Side-chain swaps in a minibinder against a Cytophagales PLAT domain-containing protein

Target sequence: MSKYTIMLQTPRKPKAGTNADVEARILGTHGASAWRVLDLPNVDDREQGSQDYYKLEFDDSFGDITGLELRVKKADEVGPEWLLETAYICRVSSRQLYKLPYNQWINPTSHTNWVFARLTSVQPEVLNESAFAVTNQFLW

Starting binder, 94 residues: QRRELPFDVPANILGVAFRALLQAGGEGAEREVLEEAIERARRRYKTEELKRKAIEQAREAVRAVSRFLAELPPEIRRRLRDFFGLRPEPLRRR

Here is the predicted structure of the unmutated complex.
Amino acid sequence: MSKYTIMLQTPRKPKAGTNADVEARILGTHGASAWRVLDLPNVDDREQGSQDYYKLEFDDSFGDITGLELRVKKADEVGPEWLLETAYICRVSSRQLYKLPYNQWINPTSHTNWVFARLTSVQPEVLNESAFAVTNQFLW
Amino acid sequence: QRRELPFDVPANILGVAFRALLQAGGEGAEREVLEEAIERARRRYKTEELKRKAIEQAREAVRAVSRFLAELPPEIRRRLRDFFGLRPEPLRRR
């Protein structure tokens, strides 16, 4: 089990946030991780303009990170649509930060059927100490 | 010792302040970013105690991040903006 941080950036646009249920898995060269629920206790995450950091542990048999898959379904009748700007994944052990641009709406229509979004990673950066300090929110 | 940010502040508060200040890029931006961070804390947290704590943590985060970014070499700051896809703040006139 290794430490990861997934950050989801919702842009500062009206109604970009969502009340939907969201789950994620990491995609890699050798497979995918297990699904994990993305929820922050005591906050209303995924509001417009939010950066939501999810600290998770995975069996990292998936190898090198190639992407992220999200699945989303309605939890409420109001506000299920989500504009997702970008996701980030940090592999804490190697200090690698992956950027996964998206800039698309995700529109769940059902409480029981998932809508899927697949995000592709750009080449990761290995951060030095000064740049890493600015991404230290990713380090648990 | 002061090279690290105050990580007793929750990552969601610190990260929001960091990205907003990195994007803003200038003097005077700290107040506007702080006001927005306070409003966000009031919306995001469910109890008055949590809101009050989050507001105080947002004040600490904005001050610490602003100081940290002011000390960064311009080249590193620009690289971070490029990585996060942030554009310089547009001119206020127009």

The site spans the target's strands and neighbouring loops, including R12, N42 to Y53, Y88, L97 and K99, together with a helical stretch near its C-terminus. The binder meets it with four helices and adjoining loops. All structures are computed, and every effect on binding is a prediction from the modelled interface rather than a measurement. Each design is built on, and compared with, the best one so far, called the template. Swaps always refer to binder residues.

Design 1, R43→L/L80→E, looks like a downgrade in silico. In the template, R43 forms a salt bridge with target E47, and L80 rests against target V134. The swaps remove a charge pair and put a carboxylate beside a nonpolar side chain. Either could be costly, but the variant has no reliable pose to examine.

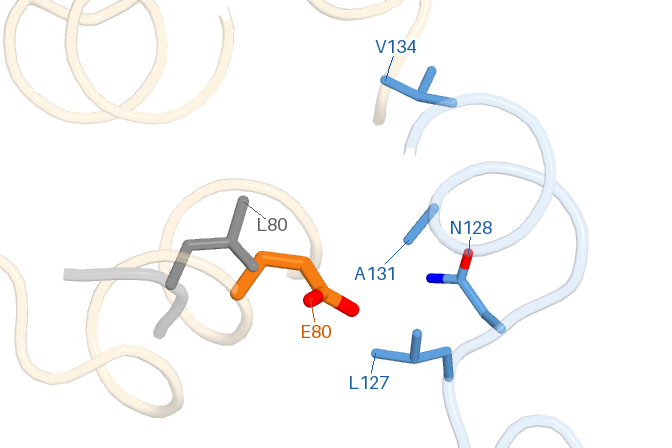
L80→E near target A131 and V134, with the old side chain gray, the new one orange and target residues blue. Only one of the repeated predictions is pictured each time, with dashes for its possible hydrogen bonds; some don't hold up in repeat predictions, and the text doesn't count them.

Design 2, N12→Q/Y45→R, is predicted to be unfavorable to binding. Binder N12 hydrogen-bonds to the backbone of target Y53, and Y45 lies against target V43. Glutamine's extra carbon may misplace the amide, while arginine replaces a ring with a flexible, charged chain. The model cannot place this variant with confidence.

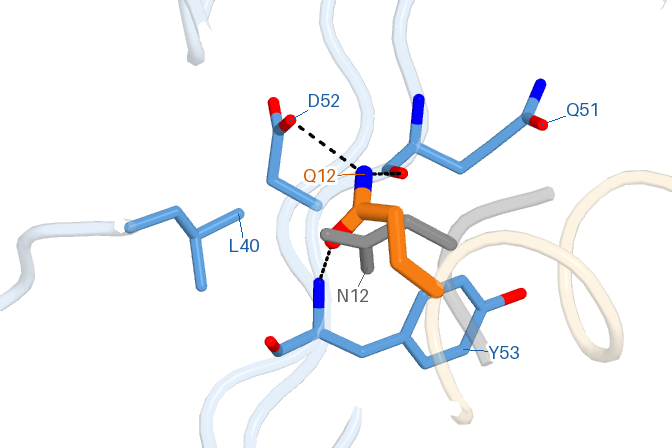
N12→Q near target Q51, D52 and Y53.

With A17→V/F68→Y/P74→D/R79→P, design 3 is predicted to bind more weakly, and its position is uncertain. Of the four original residues, only F68 consistently touches the target, at A133 and V134. A hydroxyl may suit that nonpolar patch poorly, though the other swaps could disturb the binder's own helices.

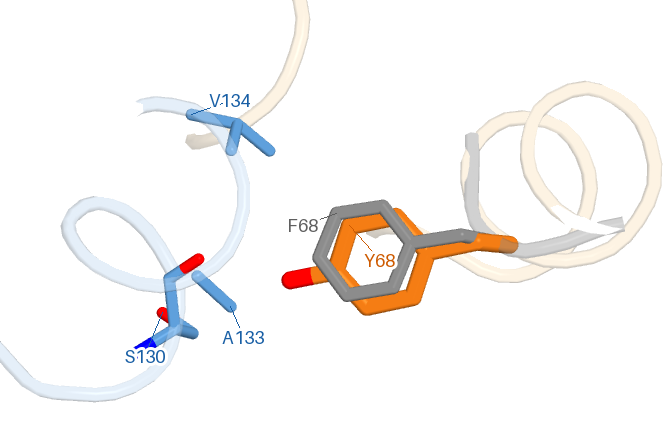
F68→Y near target A133 and V134, with the variant laid onto the template's pose.

Between the template and design 4, A11→V/N12→E, the better predicted binder is the template. A11 sits against target Y53 and Q137, and β-branched valine is less suited to a helix. Glutamate at 12 lacks the side-chain donor that asparagine can offer the target's Y53 backbone. No dependable pose emerges to separate these explanations.

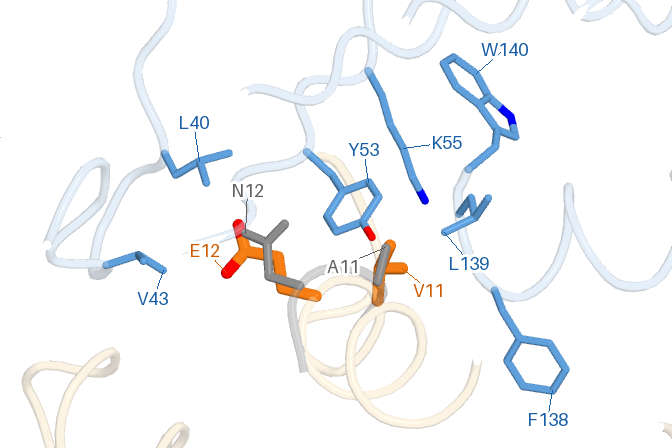
A11→V/N12→E near target L40, Y53, F138 and L139.

Design 5, F7→D/R44→E/Y45→N/F83→N, is a computed downgrade with no settled binding mode. It removes three aromatic rings: F7 from target N136, Y45 from target V43, and F83 from among target Y88, L97, K99 and E125. It also reverses the charge that pairs with target D52. Any of these could explain the loss.

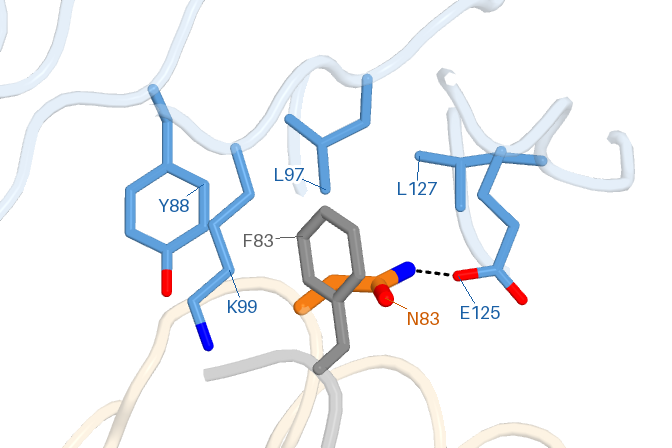
F83→N near target Y88, L97, K99 and E125.

Design 6, A11→R/F18→Y/L50→M/L80→F, appears to harm predicted binding. Binder F18 and L80 both touch target V134, so enlarging them together may crowd that surface. The contacts of A11 with target Y53 and Q137, and of L50 with target N42, may also suffer, but the modelled complex is too uncertain to tell.

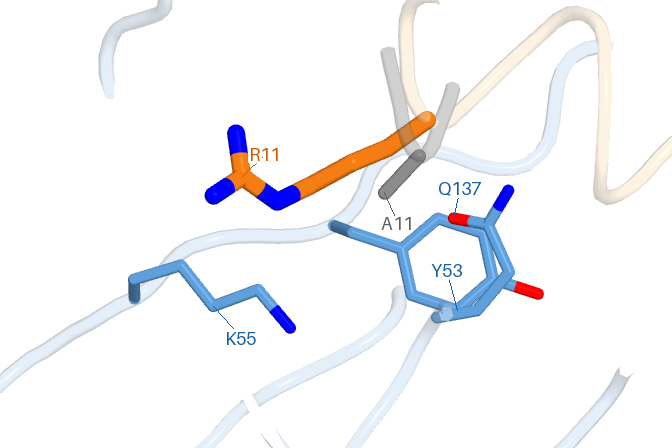
A11→R near target Y53, K55 and Q137.

Once R44→N/F84→Q is introduced in design 7, weaker binding is expected, with no clear placement. Binder R44 makes a backbone hydrogen bond with target D44 and a salt bridge with target D52, and asparagine could keep only the former. Glutamine also removes the ring that F84 sets against target Y88 and T135.

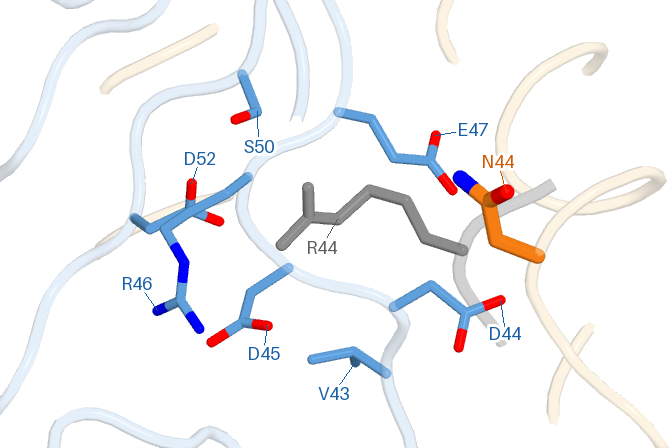
R44→N near target D44 and D52, with the variant laid onto the template's pose.

Set against design 8, R19→K/F83→L, the template is predicted to bind better. R19 hydrogen-bonds to target Q9 and pairs with target E85, a double role that probably suits its broad guanidinium group better than lysine's single amine. Leucine at 83 offers less surface to target Y88, L97 and K99. The variant's own contacts remain unresolved.

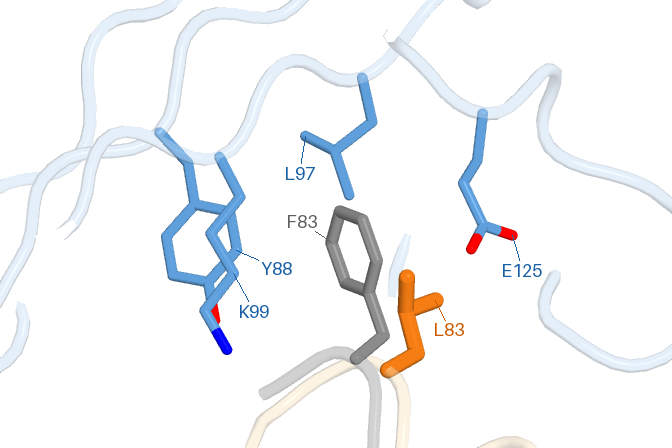
F83→L near target Y88, L97, K99 and E125.

Design 9, A11→K/R79→P, looks like a large upgrade in silico and becomes the template. K11 keeps the contact with target Y53 and meets L139 in place of Q137, plausibly using its hydrocarbon stem. P79 grazes target L127 and N128, where arginine made no lasting contact, and binder I76 gains target S130. Neither swap can take the credit alone. Proline also appears in design 3 and arginine at 11 in design 6, so neither P79 nor a long basic residue at 11 guarantees a gain.

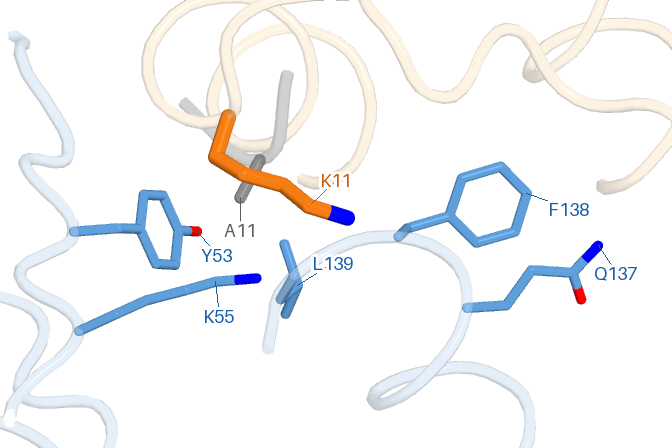
A11→K near target Y53, Q137, F138 and L139.

Design 10, K11→A/R19→F/I76→V/F83→W, is predicted to be strongly unfavorable, and the binder shifts. A11 still touches target Y53 and L139, but F19 gives up the bonds to target Q9 and E85, and V76 keeps target A131 while losing S130. W83 hydrogen-bonds to target E125 and leaves Y88 and K99. Binder F18, L80 and F84 lose target F138, V134 and Y88, respectively. The larger indole may pry this region apart, although the lost arginine is also a candidate.

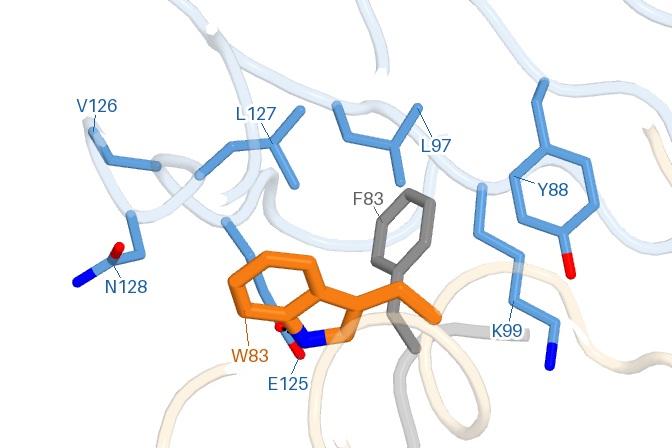
F83→W near target Y88, L97, K99, E125 and L127.

With L5→R/E36→L/R40→I/D82→N, design 11 is predicted to bind more tightly, and all four swaps carry forward. L36 stays against target R12 without the salt bridge, which binder E39 now supplies. I40 trades a hydrogen bond to the target's Q48 backbone for close contact with G49 and S50. R5 lets go of target Q137 and F138, and N82 loses a marginal contact with target K99. Binder K11 and N12 gain hydrogen bonds to the target backbone at L139 and Q51. A snugger nonpolar face on the second helix is a plausible source of the gain.

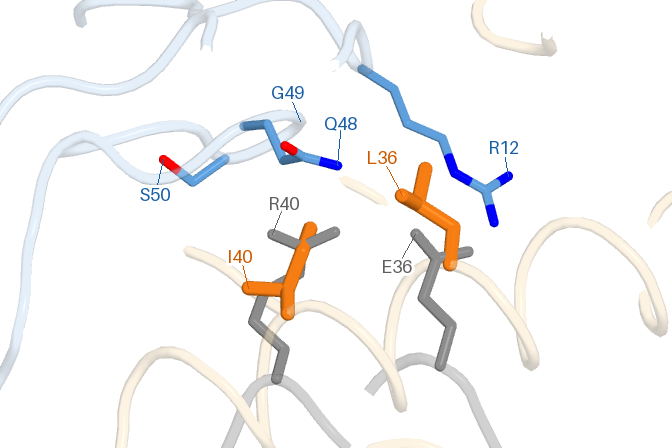
R40→I/E36→L near target R12, Q48, G49 and S50.

Of the template and design 12, L36→A/I40→K, the prediction favors the template. A36 scarcely reaches target R12, and K40 only brushes target G49 and S50. The E39 salt bridge to target R12 and the N12 bond to target Q51 disappear. This supports a need for nonpolar bulk at one or both positions.

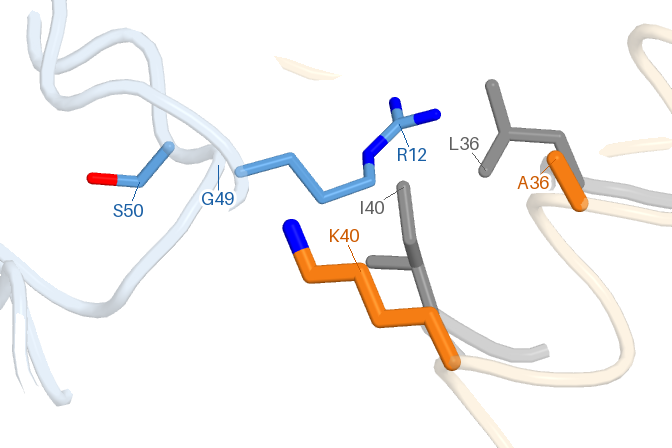
I40→K/L36→A near target R12, G49 and S50, with the template laid onto the variant's pose.

Design 13, F83→H/L91→R, is a large computed downgrade. H83 keeps target L97 and hydrogen-bonds to target E125, but loses its packing against Y88 and K99, and its backbone bond moves from K99 to Y88. Binder R19 loses its salt bridge with target E85, and K11 its bond to target L139. Position 91 stays off the interface in both forms, making the smaller, more polar ring at 83 the likelier cause.

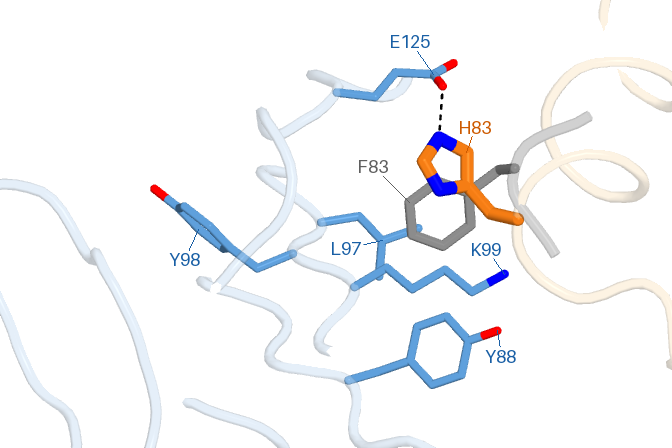
F83→H near target Y88, L97, K99 and E125.

Design 14, L36→I/E39→M, seems highly unfavorable to modelled binding. I36 still touches target R12, but M39 can neither pair with that arginine nor keep glutamate's hydrogen bond to target Q48. Binder N12 and R19 also lose their bonds to target Q51 and E85. Leaving R12 without an acidic partner probably matters most, though isoleucine could contribute.

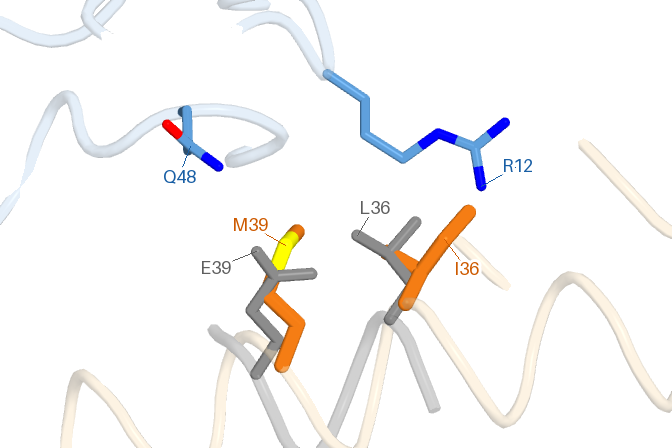
E39→M/L36→I near target R12 and Q48.

Once L72→Y/L91→M is introduced in design 15, binding is predicted to be much weaker, and no trustworthy pose remains. L72 only skims target V134, and L91 has no consistent partner. Tyrosine might crowd the loop leading into the binder's fourth helix, but the known contacts do not explain so large a loss.

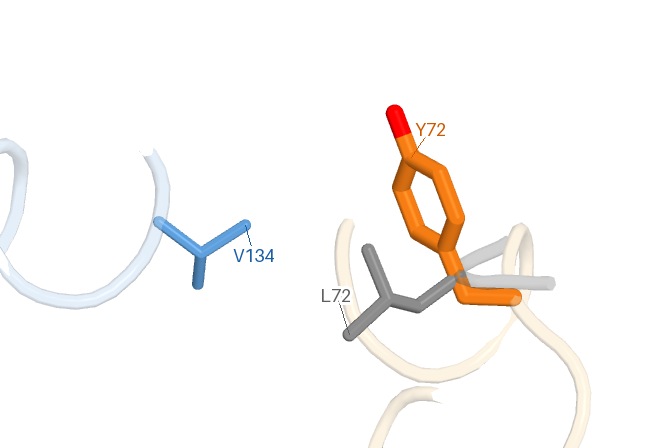
L72→Y near target V134, with the variant laid onto the template's pose.

Between the template and design 16, A37→L/K51→R, the better predicted binder is the variant, which becomes the template. Neither position steadily touches the target before or after. Elsewhere, binder F7, K11 and V16 gain contacts with target Q137, F138 and S50, respectively, while K11 and N12 lose their bonds to the target's L139 and Q51 backbone. The effect is presumably indirect, perhaps through packing between the binder's helices.

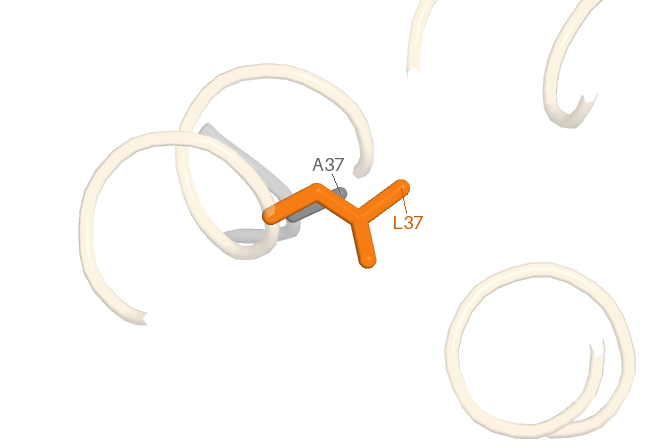
A37→L, with no target residue close enough to be drawn.

Design 17, F7→K/F18→V, looks like a large downgrade in silico and cannot be reliably positioned. F7 covers target Q137 and F138, while F18 spans target V134 and F138. Replacing them with a charged chain and a short one probably leaves much of this nonpolar helical face uncovered.

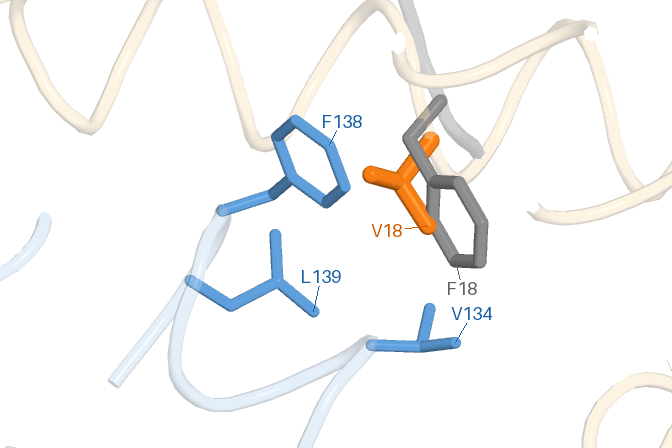
F18→V near target V134, F138 and L139.

Design 18, F68→L/F83→L, is predicted to be strongly detrimental. L68 keeps target F138 but no longer reaches V134. L83 touches target L97 and E125, gives up its packing with Y88 and K99, and moves its backbone bond from K99 to Y88. Both residues remain hydrophobic, which suggests that ring size and shape matter at one or both sites.

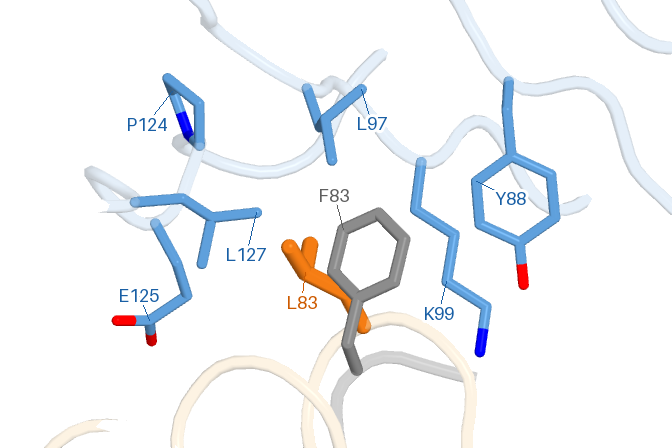
F83→L near target Y88, L97, K99 and E125.

The best design overall is design 16, carrying L5→R/A11→K/E36→L/A37→L/R40→I/K51→R/R79→P/D82→N. Its interface is modelled with confidence, and it is predicted to bind far better than the starting binder.

Final sequence: QRRERPFDVPKNILGVAFRALLQAGGEGAEREVLELLIEIARRRYKTEELRRKAIEQAREAVRAVSRFLAELPPEIRRPLRNFFGLRPEPLRRR

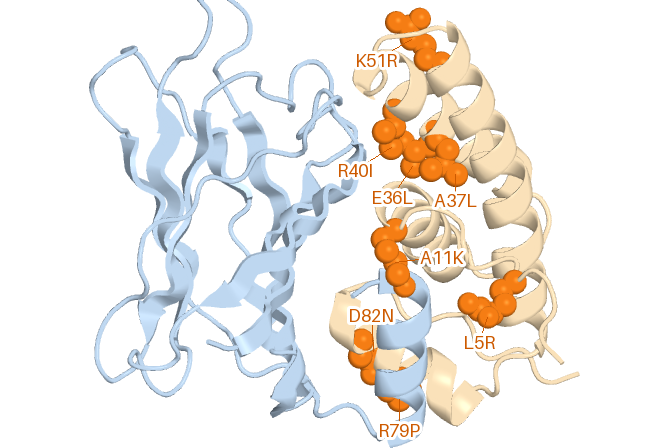
The whole final complex, with the target pale blue, the binder pale orange and side chains that differ from the start as orange spheres.

The predictions favor broad nonpolar cover of the target's C-terminal helical region. Binder F7, L14, F18, V65 and F68 surround target F138, while I76 and L80 cover target A131 and V134, and K11 links target Y53 to the same region. Phenylalanine is preferred at 83, against target Y88, L97 and K99, with F84 alongside. Every design carrying asparagine, leucine, tryptophan or histidine at 83 fares worse.

Along the target's strands and loops, the predictions favor matched charges: R19 for target Q9 and E85, E39 for target R12, and R44 for target D52. Branched nonpolar L36 and I40 suit target R12, G49 and S50. The changes to avoid are shrinking the interface phenylalanines or making them more polar, removing those charge partners, and putting small or basic residues at 36 and 40. Because every design combines swaps, these preferences are inferred from groups of changes, and no single residue's effect is isolated.